# Nanobody recognition of a Coprococcus catus protein

The surface covered by the nanobody ran from a helical patch of hydrophobic and charged side chains, across an acidic loop, to strands bearing tyrosines. It belonged to the target, a predicted transcriptional regulator from Coprococcus catus.

Target sequence: MSERNSMTDRLQKAAAELFVLSFLMIEDSYPYQLVKDIKIMTHGLVEYSEAGLYPVISRLLNSGMISSYIITLESGRDRTYYRIEEDGKKRWRTLKDEYDKFIRISHLITERSED

Starting nanobody: EVQLVESGGGLVQAGDSLRLSCTASGRINILHYVAWFRQAPGKEREFVSVIRLSDGSTDYADSVRGRFSISADSAKNTVYLQMNSLKPEDTAVYYCAVLVIRGRDNPWSESNARHWGQGTQVTVSS

Here is the predicted structure of the unmutated complex.
């Protein structure tokens, strides 16, 4: 059994919105692709399930940070894509700045502990 | 800035094989798609094949499925299109492009294409 309450697990849960928006800043996407992309880009160190990302996506949709549209695939199957909206880009910048600031501040404490 | 250069085109006989290359001069974001399009004389440019660099997933136009194979070599910053069992109707200028999915069009639409190459001519005689 994996450690579900590790610091890594708690941090990745807190970062999910930032990560989803970060990938949507790059291009429109869908949940299965987002799950794969996050796992690939983090070398397997961060892994979400589609079920774990749906609440984040739902909140972003309901707040107008992203929008959705449907594409019919060659197979006849429908796929829902998500697109970042202008408010979502602003939200991303805010989250990114908060994250960067927190990382810099945390080093003031943790690097002193190595002394 | 990404610049794409196609190569490997030429004149071949029906039934022959040919491999096209698309080499990037800059860094392609692995989260993007790289696609081949083609334009036959007097026709509109049409989608041929696509690969997603991050996971190697592919798709093909129905007219080439089973005959063409797309692949990537990240070490050489190159995408390949292996074209087998060529037909005269495959005669076209072949272009590569980076696809950035933005909008409500078909994802393999040229409206999502960026950084077009200059193209390479493929001619298949009977």
């Amino acid at each position: 059994m994996s450690e579900r309450n590790s610091m890594t697990d708690r941090l990745q849960k807190a970062a999910a919105e930032l990560f989803v928006l970060s990938f949507l800043m790059i291009e429109d996407s869908y949940p299965y692709q987002l799950v794969k992309d996050i796992k690939i880009m983090t070398h397997g160190l961060v892994e979400y399930s589609e079920a774990g990302l749906y609440p984040v996506i739902s909140r972003l949709l309901n707040s107008g940070m992203i929008s959705s549209y449907i594409i019919t695939l060659e197979s006849g199957r429908d796929r829902t894509y998500y697109r970042i909206e202008e408010d979502g880009k602003k939200r991303w910048r805010t989250l990114k700045d908060e994250y960067d600031k927190f990382i810099r501040i945390s080093h003031l404490i943790t690097e002193r502990s190595e002394d | 800035e990404v610049q794409l250069v196609e190569s490997g085109g030429g004149l071949v006989q029906a039934g022959d094989s040919l491999r096209l290359s698309c080499t990037a001069s800059g860094r392609i974001n692995i989260l993007h798609y790289v696609a081949w399009f083609r334009q036959a004389p007097g026709k509109e440019r049409e989608f041929v094949s696509v690969i997603r660099l991050s996971d190697g997933s592919t798709d093909y136009a129905d007219s080439v499925r089973g005959r063409f194979s797309i692949s990537a070599d990240s070490a050489k910053n190159t995408v390949y299109l292996q074209m087998n069992s060529l037909k005269p109707e495959d005669t076209a200028v072949y272009y590569c492009a980076v696809l950035v999915i933005r909008g409500r069009d078909n994802p393999w639409s040229e409206s999502n294409a960026r950084h077009w190459g200059q193209g390479t001519q493929v001619t298949v005689s009977s």

All structures and effects on binding described here were computed, and none was measured at the bench. Residues are numbered sequentially along each chain, without an antibody numbering scheme.

Initially, the binder's CDR1 loop laid L31 against target F23, I26, D37 and M41. In CDR2, R52 formed salt bridges with target E27 and D37, and D55 with target K36. CDR3 followed the target's acidic E27 and D28 toward Y69, I71 and Y81. Each step edited the parent sequence, meaning the best design up to that point.

1. D55N+R102H came out behind in the prediction and was dropped. Binder D55 had paired with target K36, while R102 had paired with target D28 and hydrogen-bonded to the backbone of L24, M25 and I26. The variant could not be placed reliably on the target, and the loss of either charge may have been responsible.

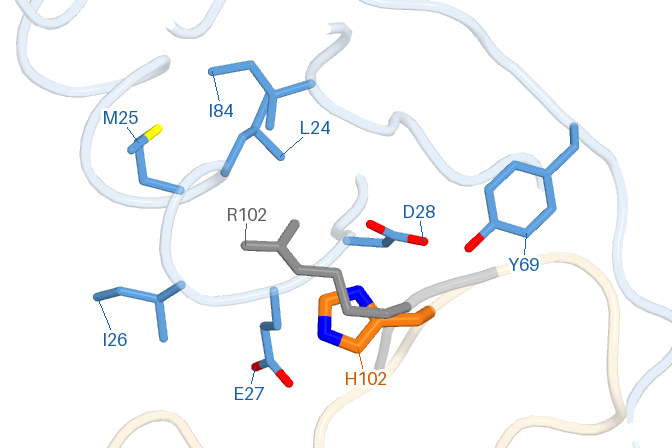
R102H is shown with the old side chain in gray, the new one in orange and target residues, including L24 to D28, in blue. Only one of the repeated predictions is pictured each time, with dashes for its possible hydrogen bonds; the text follows the consensus of the predictions, so the two can differ.

2. I101V left predicted binding about the same, and the parent sequence stood. In CDR3, valine kept the backbone hydrogen bonds to target E27 and D28 and the contact with Y81, suggesting that isoleucine's extra carbon mattered little. Binder I30 and L31 lost contact with target M41 and I26, respectively, at no evident cost.

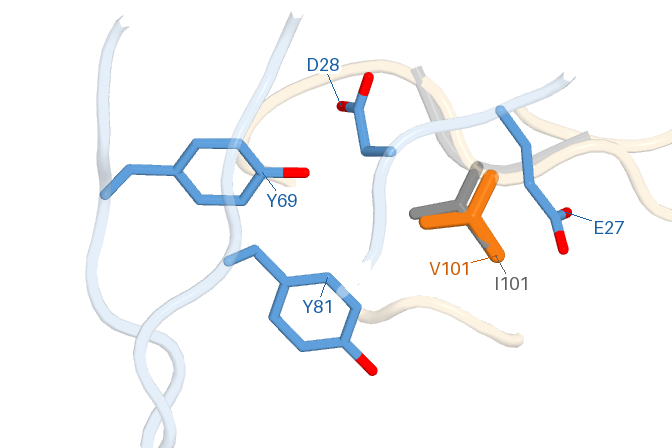
I101V is shown beside target E27, D28, Y69 and Y81.

3. H32R+D105V was predicted to improve binding, and both edits entered the parent sequence. In CDR1, H32 had rested against target I26, whereas arginine formed a salt bridge with E27. In CDR3, position 105 only grazed target I71 before and after, while neighboring R104 gained a hydrogen bond to the backbone of target S68. A more positive binder plausibly suited the acidic loop, although neither edit was tested alone.

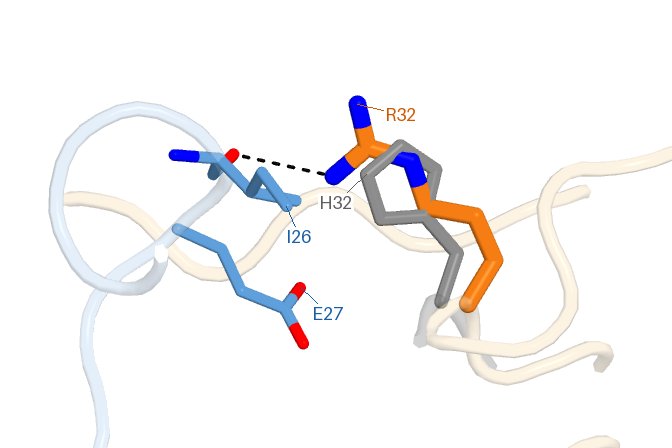
H32R is shown with target I26 and E27.

4. With R102M+G103L, predicted binding was far weaker, and the pair was discarded. In this parent sequence, R102 touched the target only lightly, but the G103 backbone hydrogen-bonded to target D28 and Y69. No dependable complex emerged. Leucine may have crowded this close approach, or the loss of arginine's charge may have mattered.

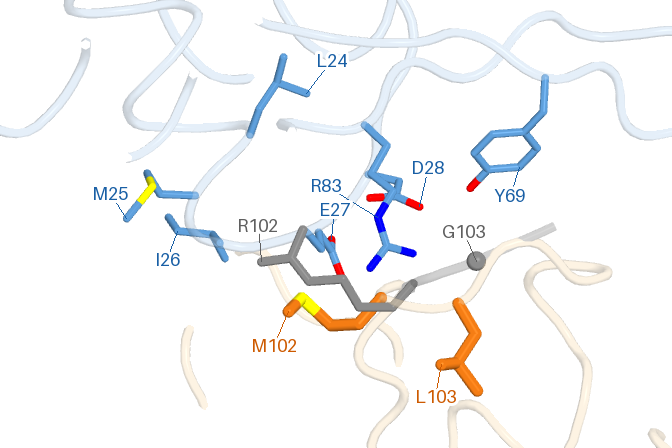
R102M+G103L is shown among target residues including D28, Y69 and R83.

5. Y33F was predicted to diminish binding and was not kept. The CDR1 tyrosine had both leaned on target Q33 and hydrogen-bonded to it, whereas phenylalanine scarcely reached it. Since only a hydroxyl was removed, that bond probably mattered, and a new one from binder R104 to target S67 did not compensate.

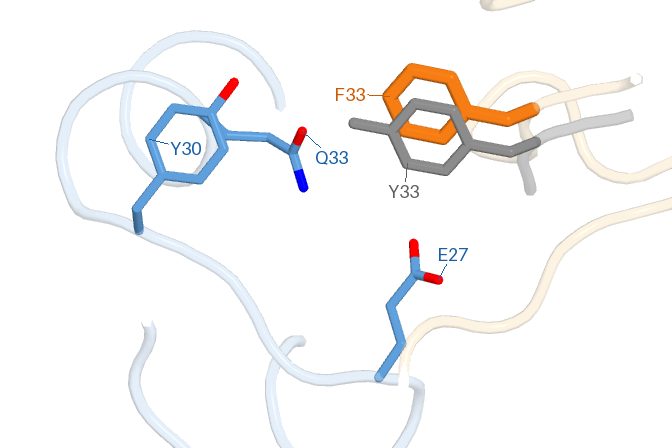
Y33F is shown near target E27, Y30 and Q33.

6. S54T came out roughly level in the prediction and was not adopted. Serine and threonine both lay against target I40 at this CDR2 position, so the added methyl group seemed to be tolerated without contributing much.

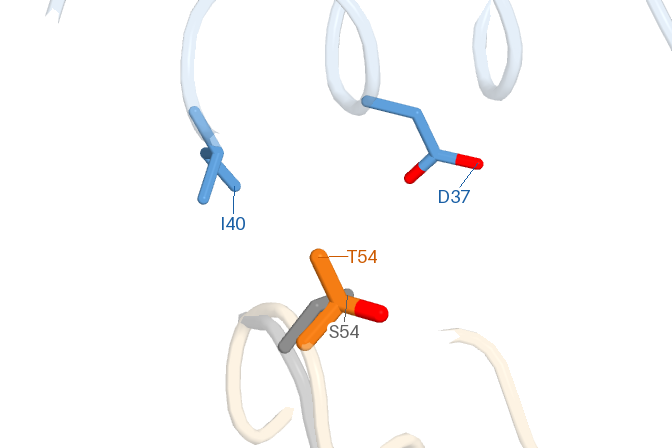
S54T is shown alongside target D37 and I40.

7. Y33M+I101R was expected to be a much weaker binder and was set aside. Binder Y33 had hydrogen-bonded to target Q33, and I101 had lain along target E27 and D28, but the variant had no trustworthy placement. Methionine lacked the hydroxyl, and arginine may have fitted poorly despite the nearby acids. Their effects could not be separated.

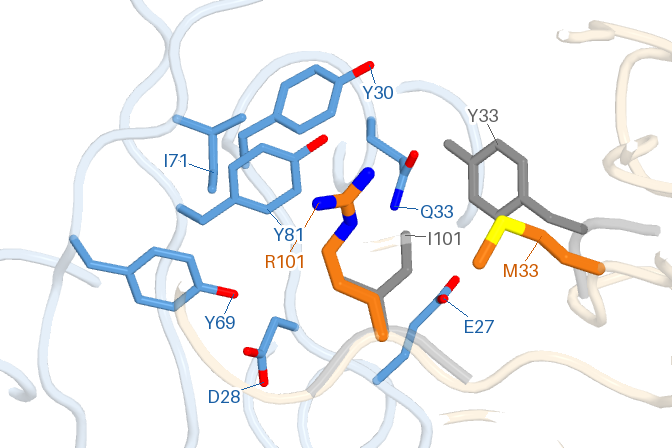
Y33M+I101R is shown with target residues including E27, D28, Q33 and Y81.

8. R104W was predicted to impair binding severely, leaving the parent sequence unchanged. The arginine had contacted target Y69 and the backbone of S68, while lying near the like charge of target R83. Tryptophan removed that repulsion, yet no credible binding mode was found, perhaps because its large ring could not be accommodated.

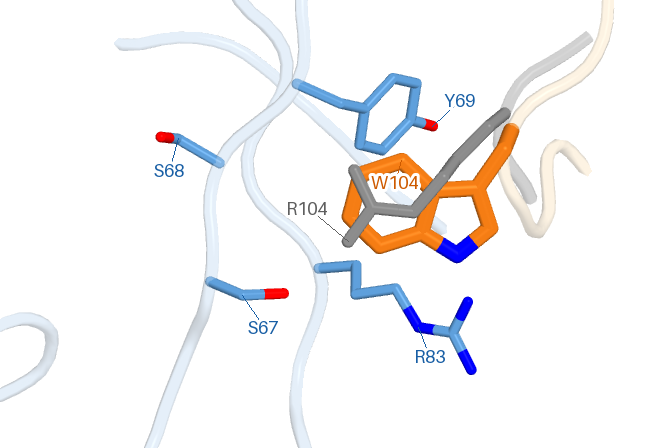
R104W is shown beside target S67, S68, Y69 and R83.

9. I101L+R104Q fell far behind in the prediction and was rejected. Binder I101 had engaged the acidic loop, and R104 the target's S68 and Y69, but the new complex was too uncertain to interpret. Leucine lacked the branching near the backbone shared by isoleucine and valine, which may have mattered, although glutamine could equally have caused the loss.

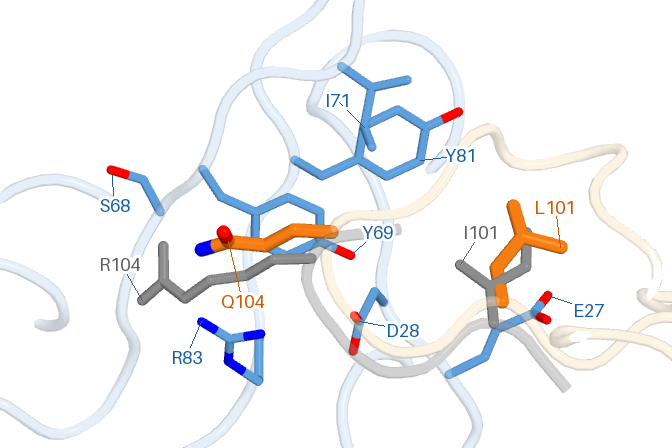
I101L+R104Q is shown with target residues including E27, D28, Y69 and R83.

10. R104P was predicted to boost binding and was carried forward. Proline gave up the bond to target S68 but stayed against Y69 and placed no charge near R83. The backbone of binder G103 also gained a hydrogen bond to target R83. Given the tryptophan result, the benefit probably came from removing the charge with a compact residue that suited the loop's shape.

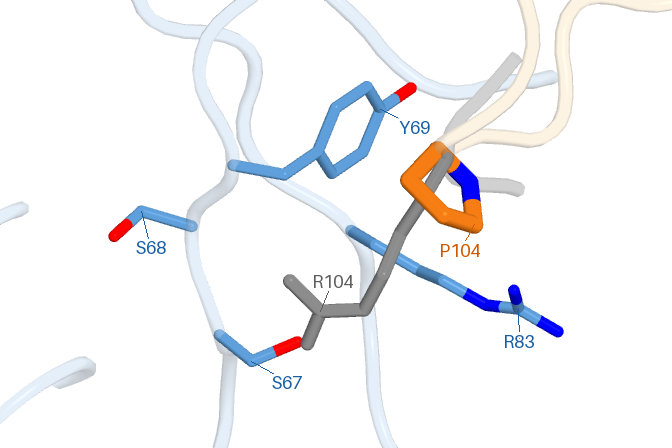
R104P is shown next to target S67, S68, Y69 and R83.

11. For Y33H+I101P, predicted binding was much weaker, and neither edit was kept. Histidine lost the hydrogen bond to target Q33, merely brushing it and E27. Proline, having no backbone NH, lost the bond to target E27 and also the contact with Y81, though the D28 bond survived. These losses apparently outweighed a bond regained between binder R102 and the backbone of target L24.

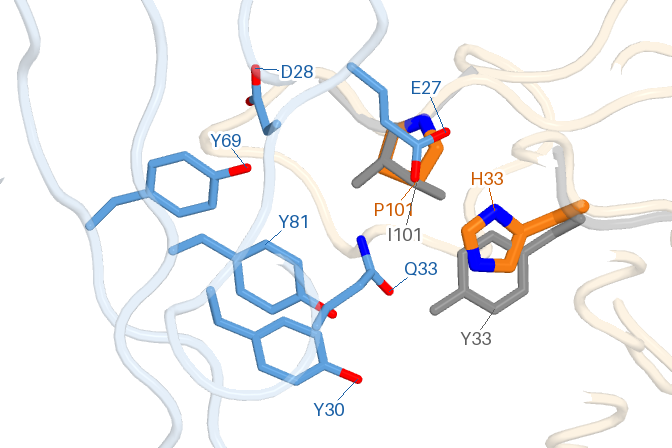
Y33H+I101P is shown among target residues including E27, D28, Q33 and Y81.

12. P104R+V105Y was predicted to diminish binding sharply and was discarded. Restoring arginine put a positive charge back beside target R83, and the bond from binder G103 to that residue disappeared, mirroring step 10. Tyrosine, like valine, only skimmed target I71, so the contacts did not reveal whether it added to the loss.

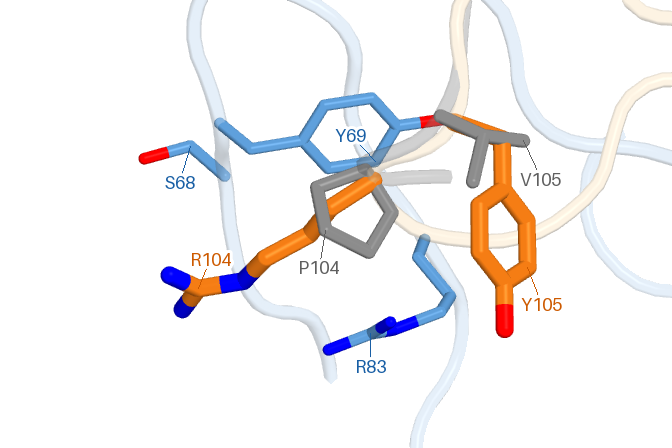
P104R+V105Y is shown with target S68, Y69 and R83.

13. I101W+G103D came out far behind in the prediction, and the parent sequence was retained. Between them, the two original residues had made backbone hydrogen bonds to target E27, D28, Y69 and R83. The variant found no convincing position, possibly because tryptophan was too bulky or because aspartate brought a negative side chain close to target D28.

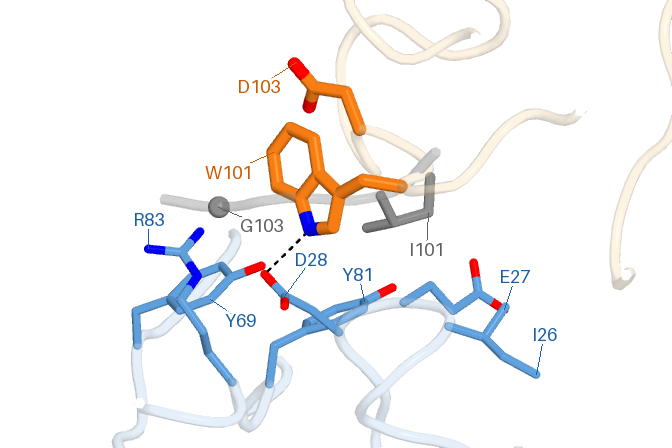
I101W+G103D is shown near target residues including E27, D28, Y69, Y81 and R83.

14. R32Y+Y33G was expected to be a far weaker binder and went no further. Binder R32 had paired with target E27 and bonded to the backbone of I26, while Y33 had bonded to target Q33. With both side chains replaced, the complex could not be modelled with confidence, consistent with CDR1 losing its polar anchors.

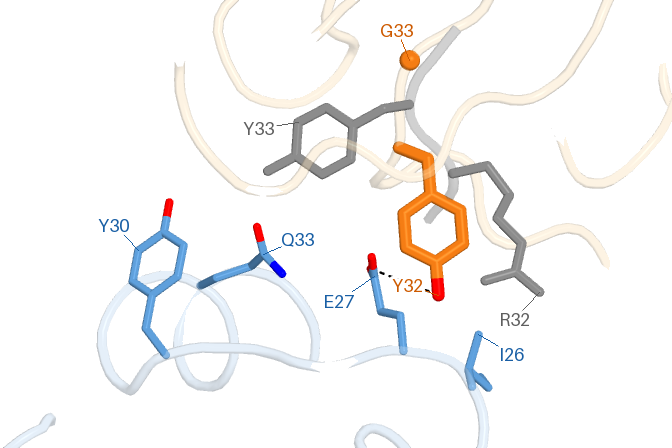
R32Y+Y33G is shown beside target I26, E27, Y30 and Q33.

15. N29D+Y33R came out ahead in the prediction and was adopted. Arginine preserved the hydrogen bond to target Q33 and added a salt bridge with E27, while binder position 29, in CDR1, went from grazing target I26 to making no lasting contact. Binder R102 gained a bond to the backbone of target L24, whereas R32 and R52 lost theirs to target I26 and Q33, respectively. The new salt bridge offered a plausible explanation, but the edits were not tested separately.

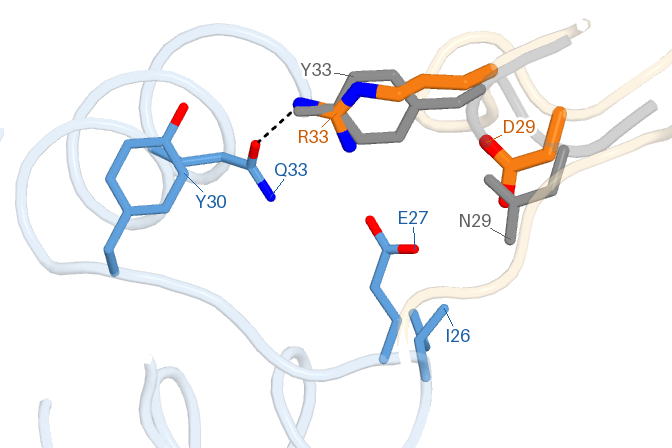
N29D+Y33R is shown with target I26, E27, Y30 and Q33.

The best design overall carried N29D+H32R+Y33R+R104P+D105V. Its predicted binding was far stronger than that of the starting nanobody, and its interface was modelled with confidence.

Final nanobody: EVQLVESGGGLVQAGDSLRLSCTASGRIDILRRVAWFRQAPGKEREFVSVIRLSDGSTDYADSVRGRFSISADSAKNTVYLQMNSLKPEDTAVYYCAVLVIRGPVNPWSESNARHWGQGTQVTVSS

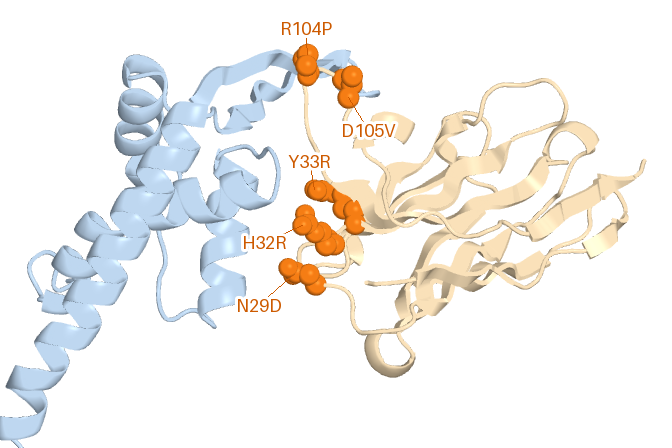
The whole final complex is shown with the target in pale blue, the binder in pale orange and the side chains that differ from the start as orange spheres.

The predictions favored a binder that surrounded the target's acidic loop with positive charge, with R32 and R33 paired to target E27 and R102 to target D28. Binder position 33 did best with a side chain that hydrogen-bonded to target Q33. In CDR3, the preferred arrangement had isoleucine or valine at 101, glycine at 103 for close backbone bonding, and proline at 104 against target Y69. Around this core, binder L31 and P107 supplied hydrophobic contact, and R52, D55 and framework R65 paired with target D37, K36 and E74, respectively, although none of these was tested alone. The predictions disfavored phenylalanine at binder position 33 and either tryptophan or arginine at 104, near target R83. Less certainly, because the edits came in pairs, they also argued against replacing R102 or G103 and against leucine, proline or large side chains at 101.